The site on nucleoid protein MC1 from Halobacteria posed a mixed chemical problem. A binder had to accommodate basic side chains on a helix, polar groups along strands, and loops in which charged residues lay beside proline, methionine and tryptophan.

Target sequence: MVREDGKRNFALRDTDGTEDSVFSGSTPRQAALKAARRLESVGESEDAAPRSEIRLREKGTDKVHVYEAWAWESNSPDDKPDWMPAEITQANVAKQGIEHLESR

Starting design, a helical minibinder of 76 residues: SLEEEAAYDDAHEGTKEGQMRELRELTRRLAKKWKRAARWMRRLLANPKYSPSYIDHLFNMEEAHVEAELRARAAQ

In silico complex, binder last:
């Protein structure tokens, strides 16, 4: 279900189908990037970053968006605001497809 | 409709142009709240060194900071 402000909510699915975390975004990709930045396995660079699968069920639907995801340690821009940390976790995702759950 | 906009966004989410278009729109909205933050975001968007996903993360951090600052000022 799309919210009035254009934001959508996506539940992160565990391997057993458990949905404990919710990520918002205007697109499934935005939500996937937020989830990817929380991955436990983080590389020293994008090339070294382990690949994982992220499965996001769009709340109010049976639609599950599937992404390949990876995250790595990176630096903030040199001209960053003073409050922003110098190191951040970057992530990327690649859409793998959409799956539908059998029933609600 | 909001559902029509969501379908359009989903169709373009995987393209660089779609991601940049969304970030430019988000930055325009940020400018209404805080000009300096939006100016920084525009510099990031103009730099080919930075990927859209990197800029997306920095935008989320900047937006959260701006909202916290505005909330704090409104409470004074």
């Amino acid at each position: 279900m799309v919210r009035e402000d254009g934001k959508r909510n996506f539940a992160l699915r565990d391997t057993d189908g458990t949905e404990d975390s919710v990520f918002s975004g205007s697109t499934p990709r935005q939500a996937a990037l937020k989830a990817a930045r929380r991955l436990e396995s983080v590389g020293e660079s994008e090339d070294a970053a382990p690949r994982s699968e992220i499965r996001l069920r769009e709340k109010g639907t049976d639609k599950v968006h599937v992404y390949e995801a990876w995250a790595w340690e990176s630096n903030s821009p040199d001209d960053k605001p003073d409050w922003m940390p110098a190191e951040i976790t970057q992530a990327n995702v690649a859409k793998q497809g959409i799956e539908h759950l059998e029933s609600r | 409709s909001l559902e029509e906009e969501a379908a359009y966004d989903d169709a373009h989410e995987g393209t660089k142009e779609g991601q940049m278009r969304e970030l430019r729109e988000l930055t325009r909205r940020l400018a209404k709240k805080w000009k300096r933050a939006a100016r920084w975001m525009r510099r990031l968007l103009a730099n080919p060194k930075y990927s859209p996903s990197y800029i997306d993360h920095l935008f989320n951090m900047e937006e959260a900071h701006v909202e916290a600052e505005l909330r704090a000022r409104a409470a004074q």

All structures and binding effects reported here were computed, and none was measured. Each mutant was made from, and compared with, the best design at that point, called the reference.

## E13K

E13K reversed the charge of binder Glu13, a loop residue that paired with target Lys95 and hydrogen-bonded to Tyr67 and the Arg29 backbone. When this change was applied, predicted binding went down. Lys13 only grazed target Lys95, and binder helix 1 lost contacts with target Arg8 and Thr27. A positive charge probably suited this basic patch poorly.

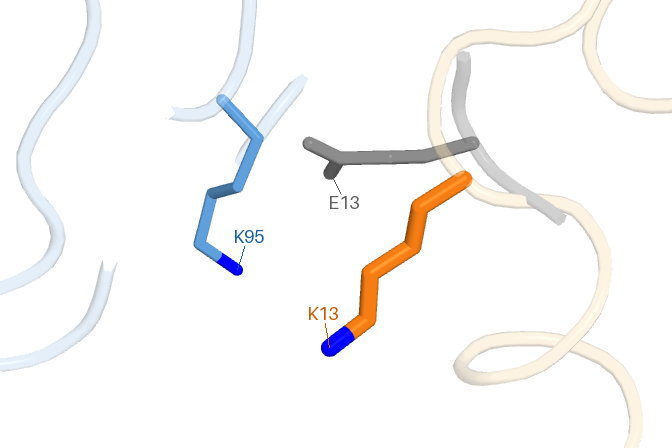
E13K near target Lys95, with the old binder laid onto the new pose; the old side chain is gray, the new one orange and target residues blue. Throughout, dashed lines are the polar contacts of just the one model drawn; the text goes by what most predictions agree on, which may be fewer bonds.

## E62D

E62D shortened binder Glu62 in helix 4, which had only marginal contact with target Pro81, Trp83 and Met84. The computed verdict was an impaired binder. Asp62 rested against target Trp83, but binder Glu13 and Trp40 lost hydrogen bonds to the target backbone, so the cost may have been indirect.

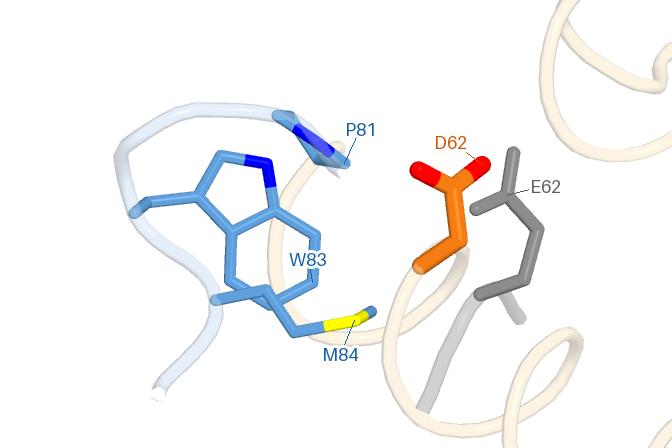
E62D with target Pro81, Trp83 and Met84.

## L2A

L2A trimmed binder Leu2 in helix 1, which lay against target Val2 and Glu4. The modelled association was about as strong as in the reference, and the change was not kept. Ala2 made no lasting contact, and binder Asp10 lost its salt bridge to target Arg8, suggesting that these interactions contributed little.

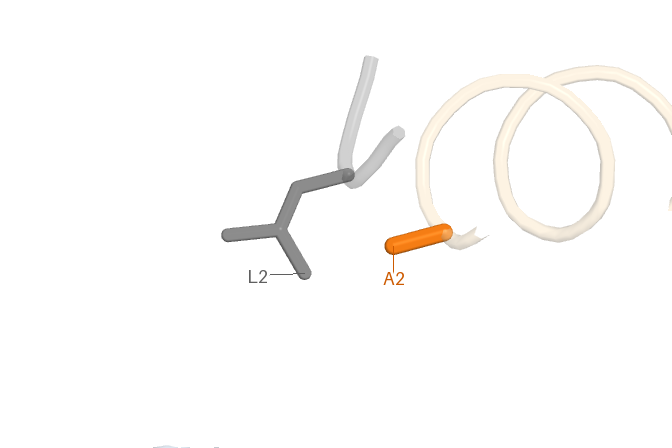
L2A, with the old binder laid onto the new pose and no target residue close enough to draw.

## H57N

H57N replaced binder His57 in helix 4, which touched target Arg37 and Ile88 and hydrogen-bonded to the Thr89 backbone. Compared with the reference, this mutant showed a gain in predicted affinity and was carried forward. Asn57 hydrogen-bonded to target Arg37 and met Gln90, although binder helix 1 lost contacts. A compact, neutral amide may have fitted here better than the ring.

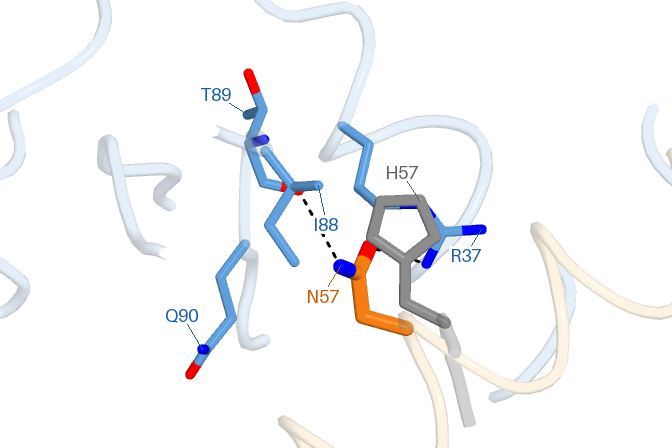
H57N with target Arg37, Ile88, Thr89 and Gln90.

## E63Y

E63Y put an aromatic ring in place of binder Glu63, which formed a salt bridge from helix 4 to target Lys7. The mutant was predicted to keep roughly the affinity of the reference and was not adopted. Tyr63 found no stable partner, while binder Glu13 regained a hydrogen bond to the target Arg29 backbone. The salt bridge was apparently dispensable, or its loss was offset.

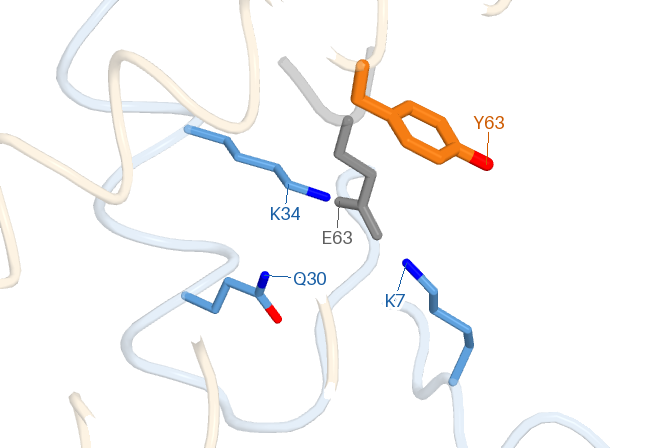
E63Y with target Lys7, Gln30 and Lys34.

## W40K

W40K replaced binder Trp40 in helix 3, which hydrogen-bonded to target Asp79 and lay across Lys80, Pro81 and Met84. With this change, predicted binding fell sharply. Lys40 scarcely reached target Pro81, and binder Leu44 parted from target Pro77. A flexible, charged chain probably could not reproduce the broad surface that the indole offered this loop.

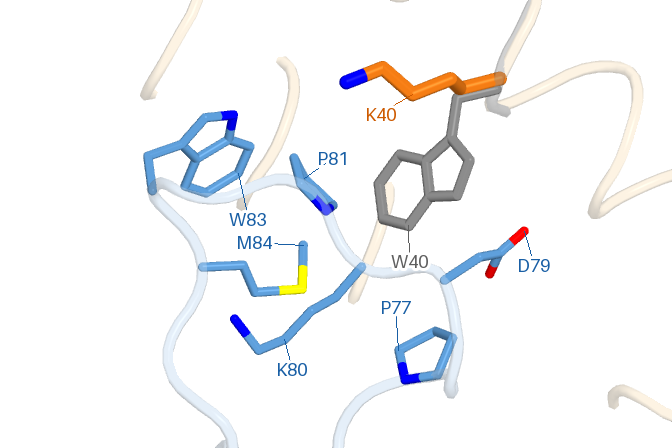
W40K with target Pro77, Asp79, Lys80, Pro81 and Met84.

## L58Q

L58Q introduced an amide at binder Leu58 in helix 4, which sat against target Pro77 and Met84. The prediction was a severely impaired binder. Gln58 retained only the Pro77 contact, and binder Trp40 lost a hydrogen bond to target Asp79. Placing a polar group on this nonpolar patch was probably costly.

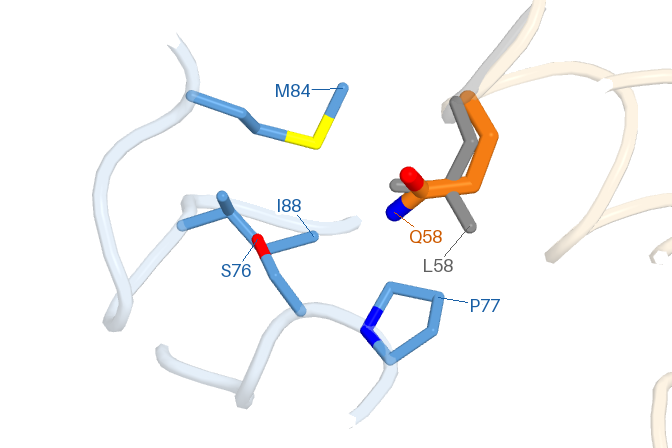
L58Q with target Ser76, Pro77, Met84 and Ile88.

## L58A

L58A cut the same leucine, beside target Pro77 and Met84, down to a methyl group. The modelled association was far weaker than in the reference. Ala58 hardly met Pro77, and new polar contacts elsewhere, with target Asp78 and Gln30, did not compensate. Together with L58Q, this suggested a need for both bulk and nonpolar character.

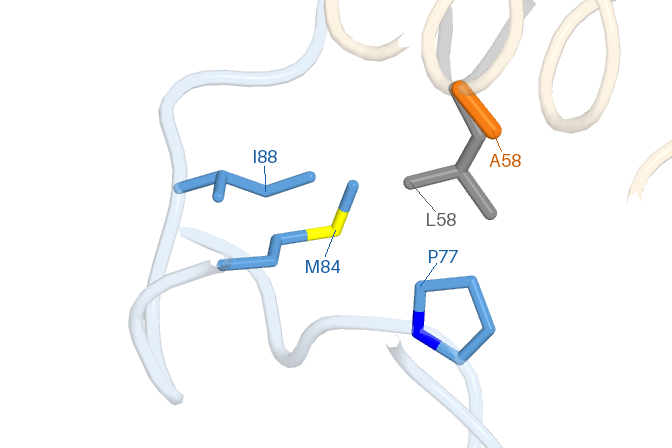
L58A with target Pro77, Met84 and Ile88.

## M61E

M61E placed an acid at binder Met61 in helix 4, which contacted target Met84 and Ile88. Relative to the reference, the mutant showed a loss of computed affinity. Glu61 formed a salt bridge with target Arg37 instead, which apparently did not repay the lost nonpolar packing.

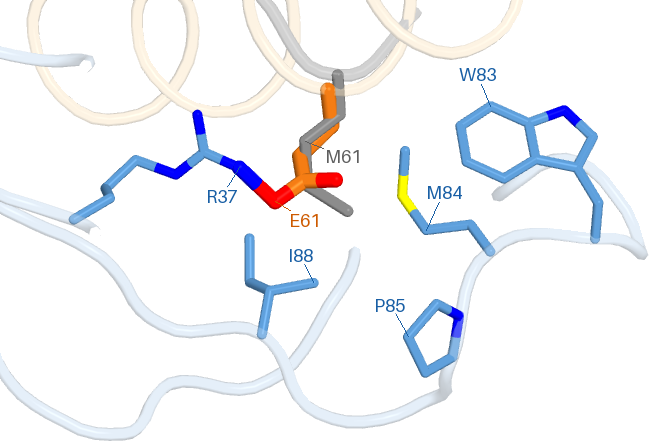
M61E with target Arg37, Met84 and Ile88.

## L26H

L26H altered binder Leu26 in helix 2, which only brushed target Ser26 and Gln30. The mutant was predicted to lose affinity. His26 hydrogen-bonded to target Ser26, and binder Asp10 again paired with target Arg8. These added contacts did not explain the loss.

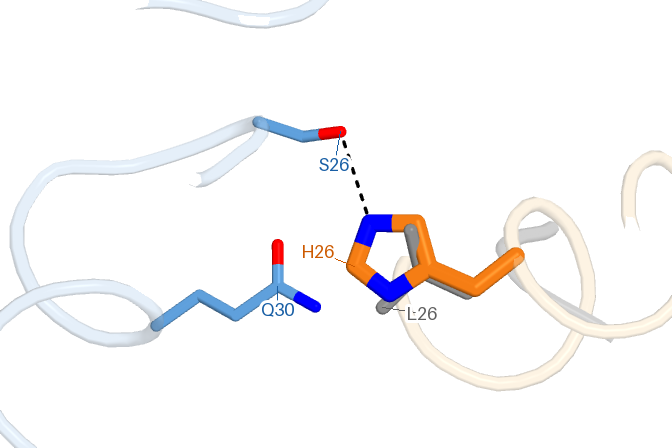
L26H with target Ser26 and Gln30.

## Y54L

Y54L removed the ring of binder Tyr54 in helix 4, which hydrogen-bonded to the target Asn75 backbone and leaned on Pro77 and Gln90. Once the change was made, predicted binding dropped steeply. Leu54 held target Gln90 through packing and a backbone hydrogen bond but no longer engaged Asn75 or Pro77. The reach and hydroxyl of tyrosine probably mattered.

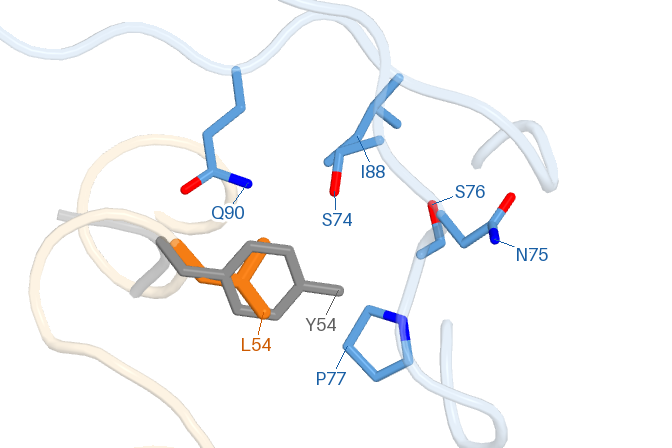
Y54L with target Asn75, Pro77 and Gln90.

## N57E

N57E put a charge at binder Asn57, which hydrogen-bonded to target Arg37 and touched Gln90. The calculation indicated an impaired binder, so asparagine stayed. Glu57 formed a salt bridge with target Arg37 and contacted Thr89 and Gln90. Like histidine, glutamate may have been too large, and stripping water from its charge may have added a penalty.

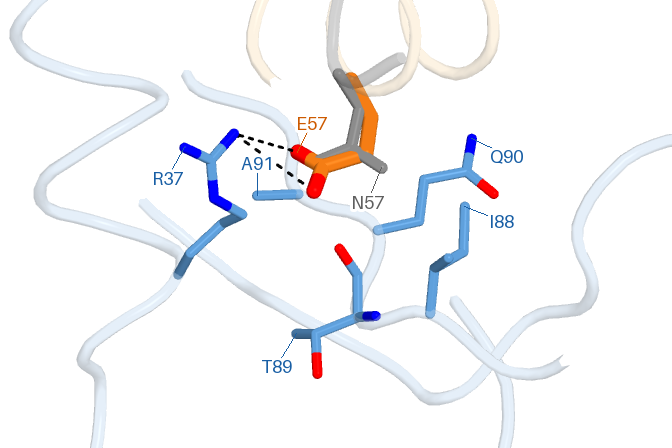
N57E with target Arg37, Thr89 and Gln90.

## D56M

D56M removed the charge of binder Asp56 in helix 4, which lay against target Leu33. The modelled association was stronger than in the reference, and the change was retained alongside H57N. Met56 covered target Leu33 and Gln30, and binder Met61 reached target Arg37, although binder Tyr54 lost contact with target Pro77. Methionine was probably a better neighbor for leucine than a carboxylate.

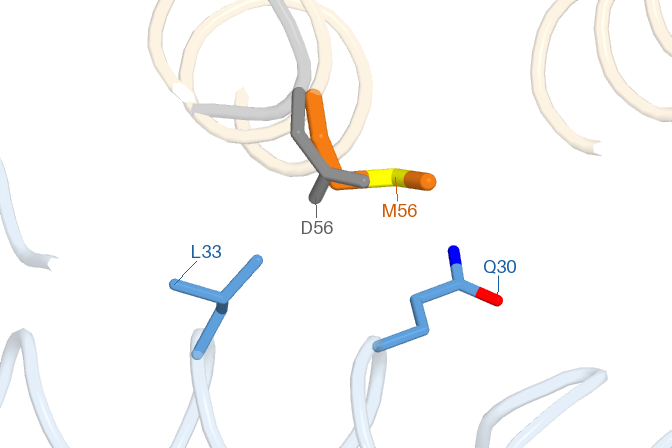
D56M with target Gln30 and Leu33.

## E22V

E22V replaced binder Glu22 in helix 2, which touched and hydrogen-bonded to target Thr27. Against the reference, the mutant showed a gain in predicted affinity and took its place. Val22 kept the packing without the hydrogen bond, and binder Glu13 recovered its bond to the target Arg29 backbone. A small nonpolar group may have been cheaper to bury than an acid.

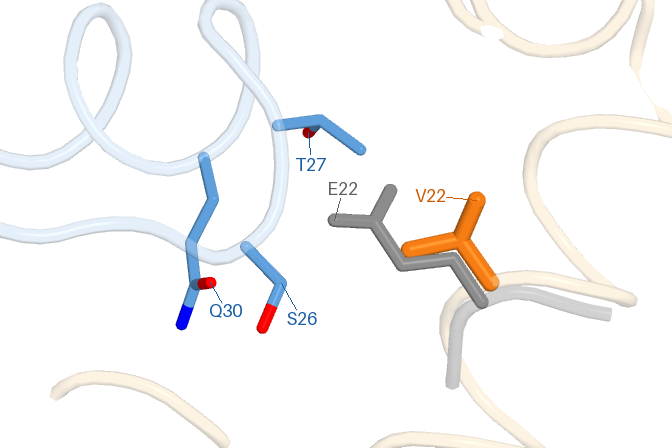
E22V with target Ser26, Thr27 and Gln30.

## S53N

S53N enlarged binder Ser53 in helix 4, which had only faint contact with target Arg29, Gln90, Ala91 and Asn92. The mutant was predicted to gain affinity and became the reference. Asn53 hydrogen-bonded to target Arg29 and the Ala91 backbone and rested on Asn92. The longer amide probably spanned a gap that serine could not.

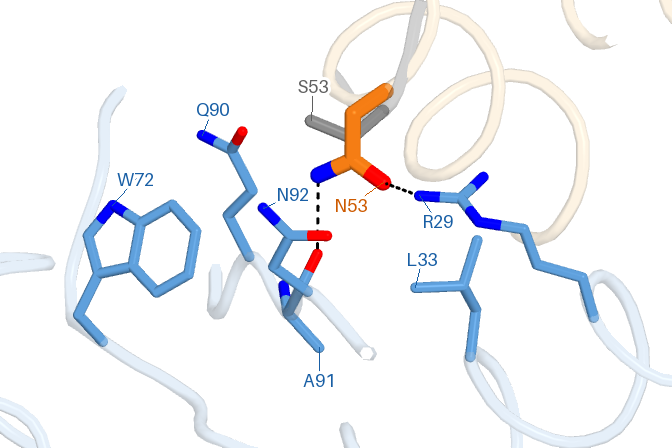
S53N with target Arg29, Gln90, Ala91 and Asn92.

## R29K

R29K conserved the charge of the binder's own Arg29 in helix 2, at the fringe of target Asp5, Gly6 and Ser26. With this change, predicted binding stayed about level, and the reference stood. Lys29 only skimmed target Asp5 and Gly6, consistent with a peripheral role.

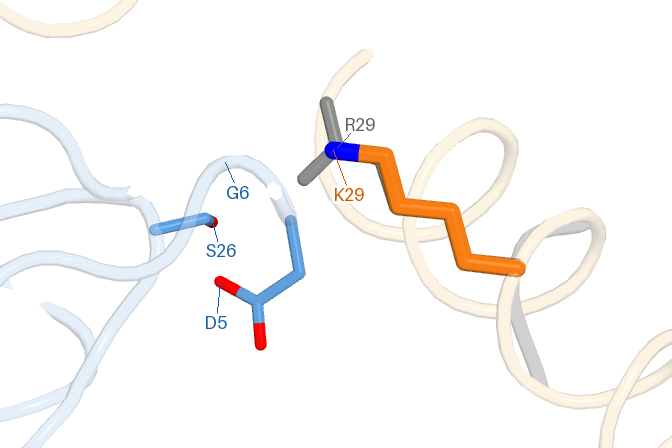
R29K with target Asp5, Gly6 and Ser26.

## The final design and the target's preferences

The best design was E22V+S53N+D56M+H57N. It was predicted to bind far better than the starting design, and its interface was modelled with confidence.

Final sequence: SLEEEAAYDDAHEGTKEGQMRVLRELTRRLAKKWKRAARWMRRLLANPKYSPNYIMNLFNMEEAHVEAELRARAAQ

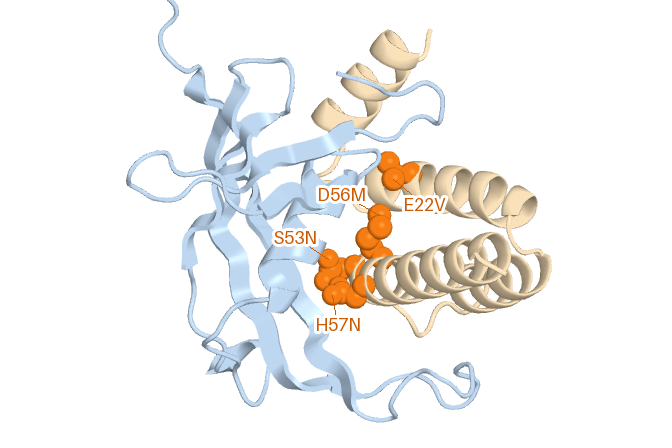
The final complex, with the target pale blue, the binder pale orange and the side chains of E22V+S53N+D56M+H57N as orange spheres.

The predictions depended most on binder Trp40, Tyr54 and Leu58, which faced the target stretch from Asn75 to Met84. They favored aromatic side chains able to hydrogen-bond at binder positions 40 and 54, and nonpolar bulk at 58 and 61. They also favored neutral amides at 53 and 57, nonpolar residues at 22 and 56, and an acid at 13 opposite target Lys95. Binder positions 2, 29 and 63 tolerated the changes tried.

The predictions argued against shrinking the main anchors or making them more polar, and against Lys13, His26 and Asp62 in the binder. They also disfavored glutamate at 57 or 61, even though each paired with target Arg37. At this site, preserved packing and well-fitted neutral groups were favored over added salt bridges.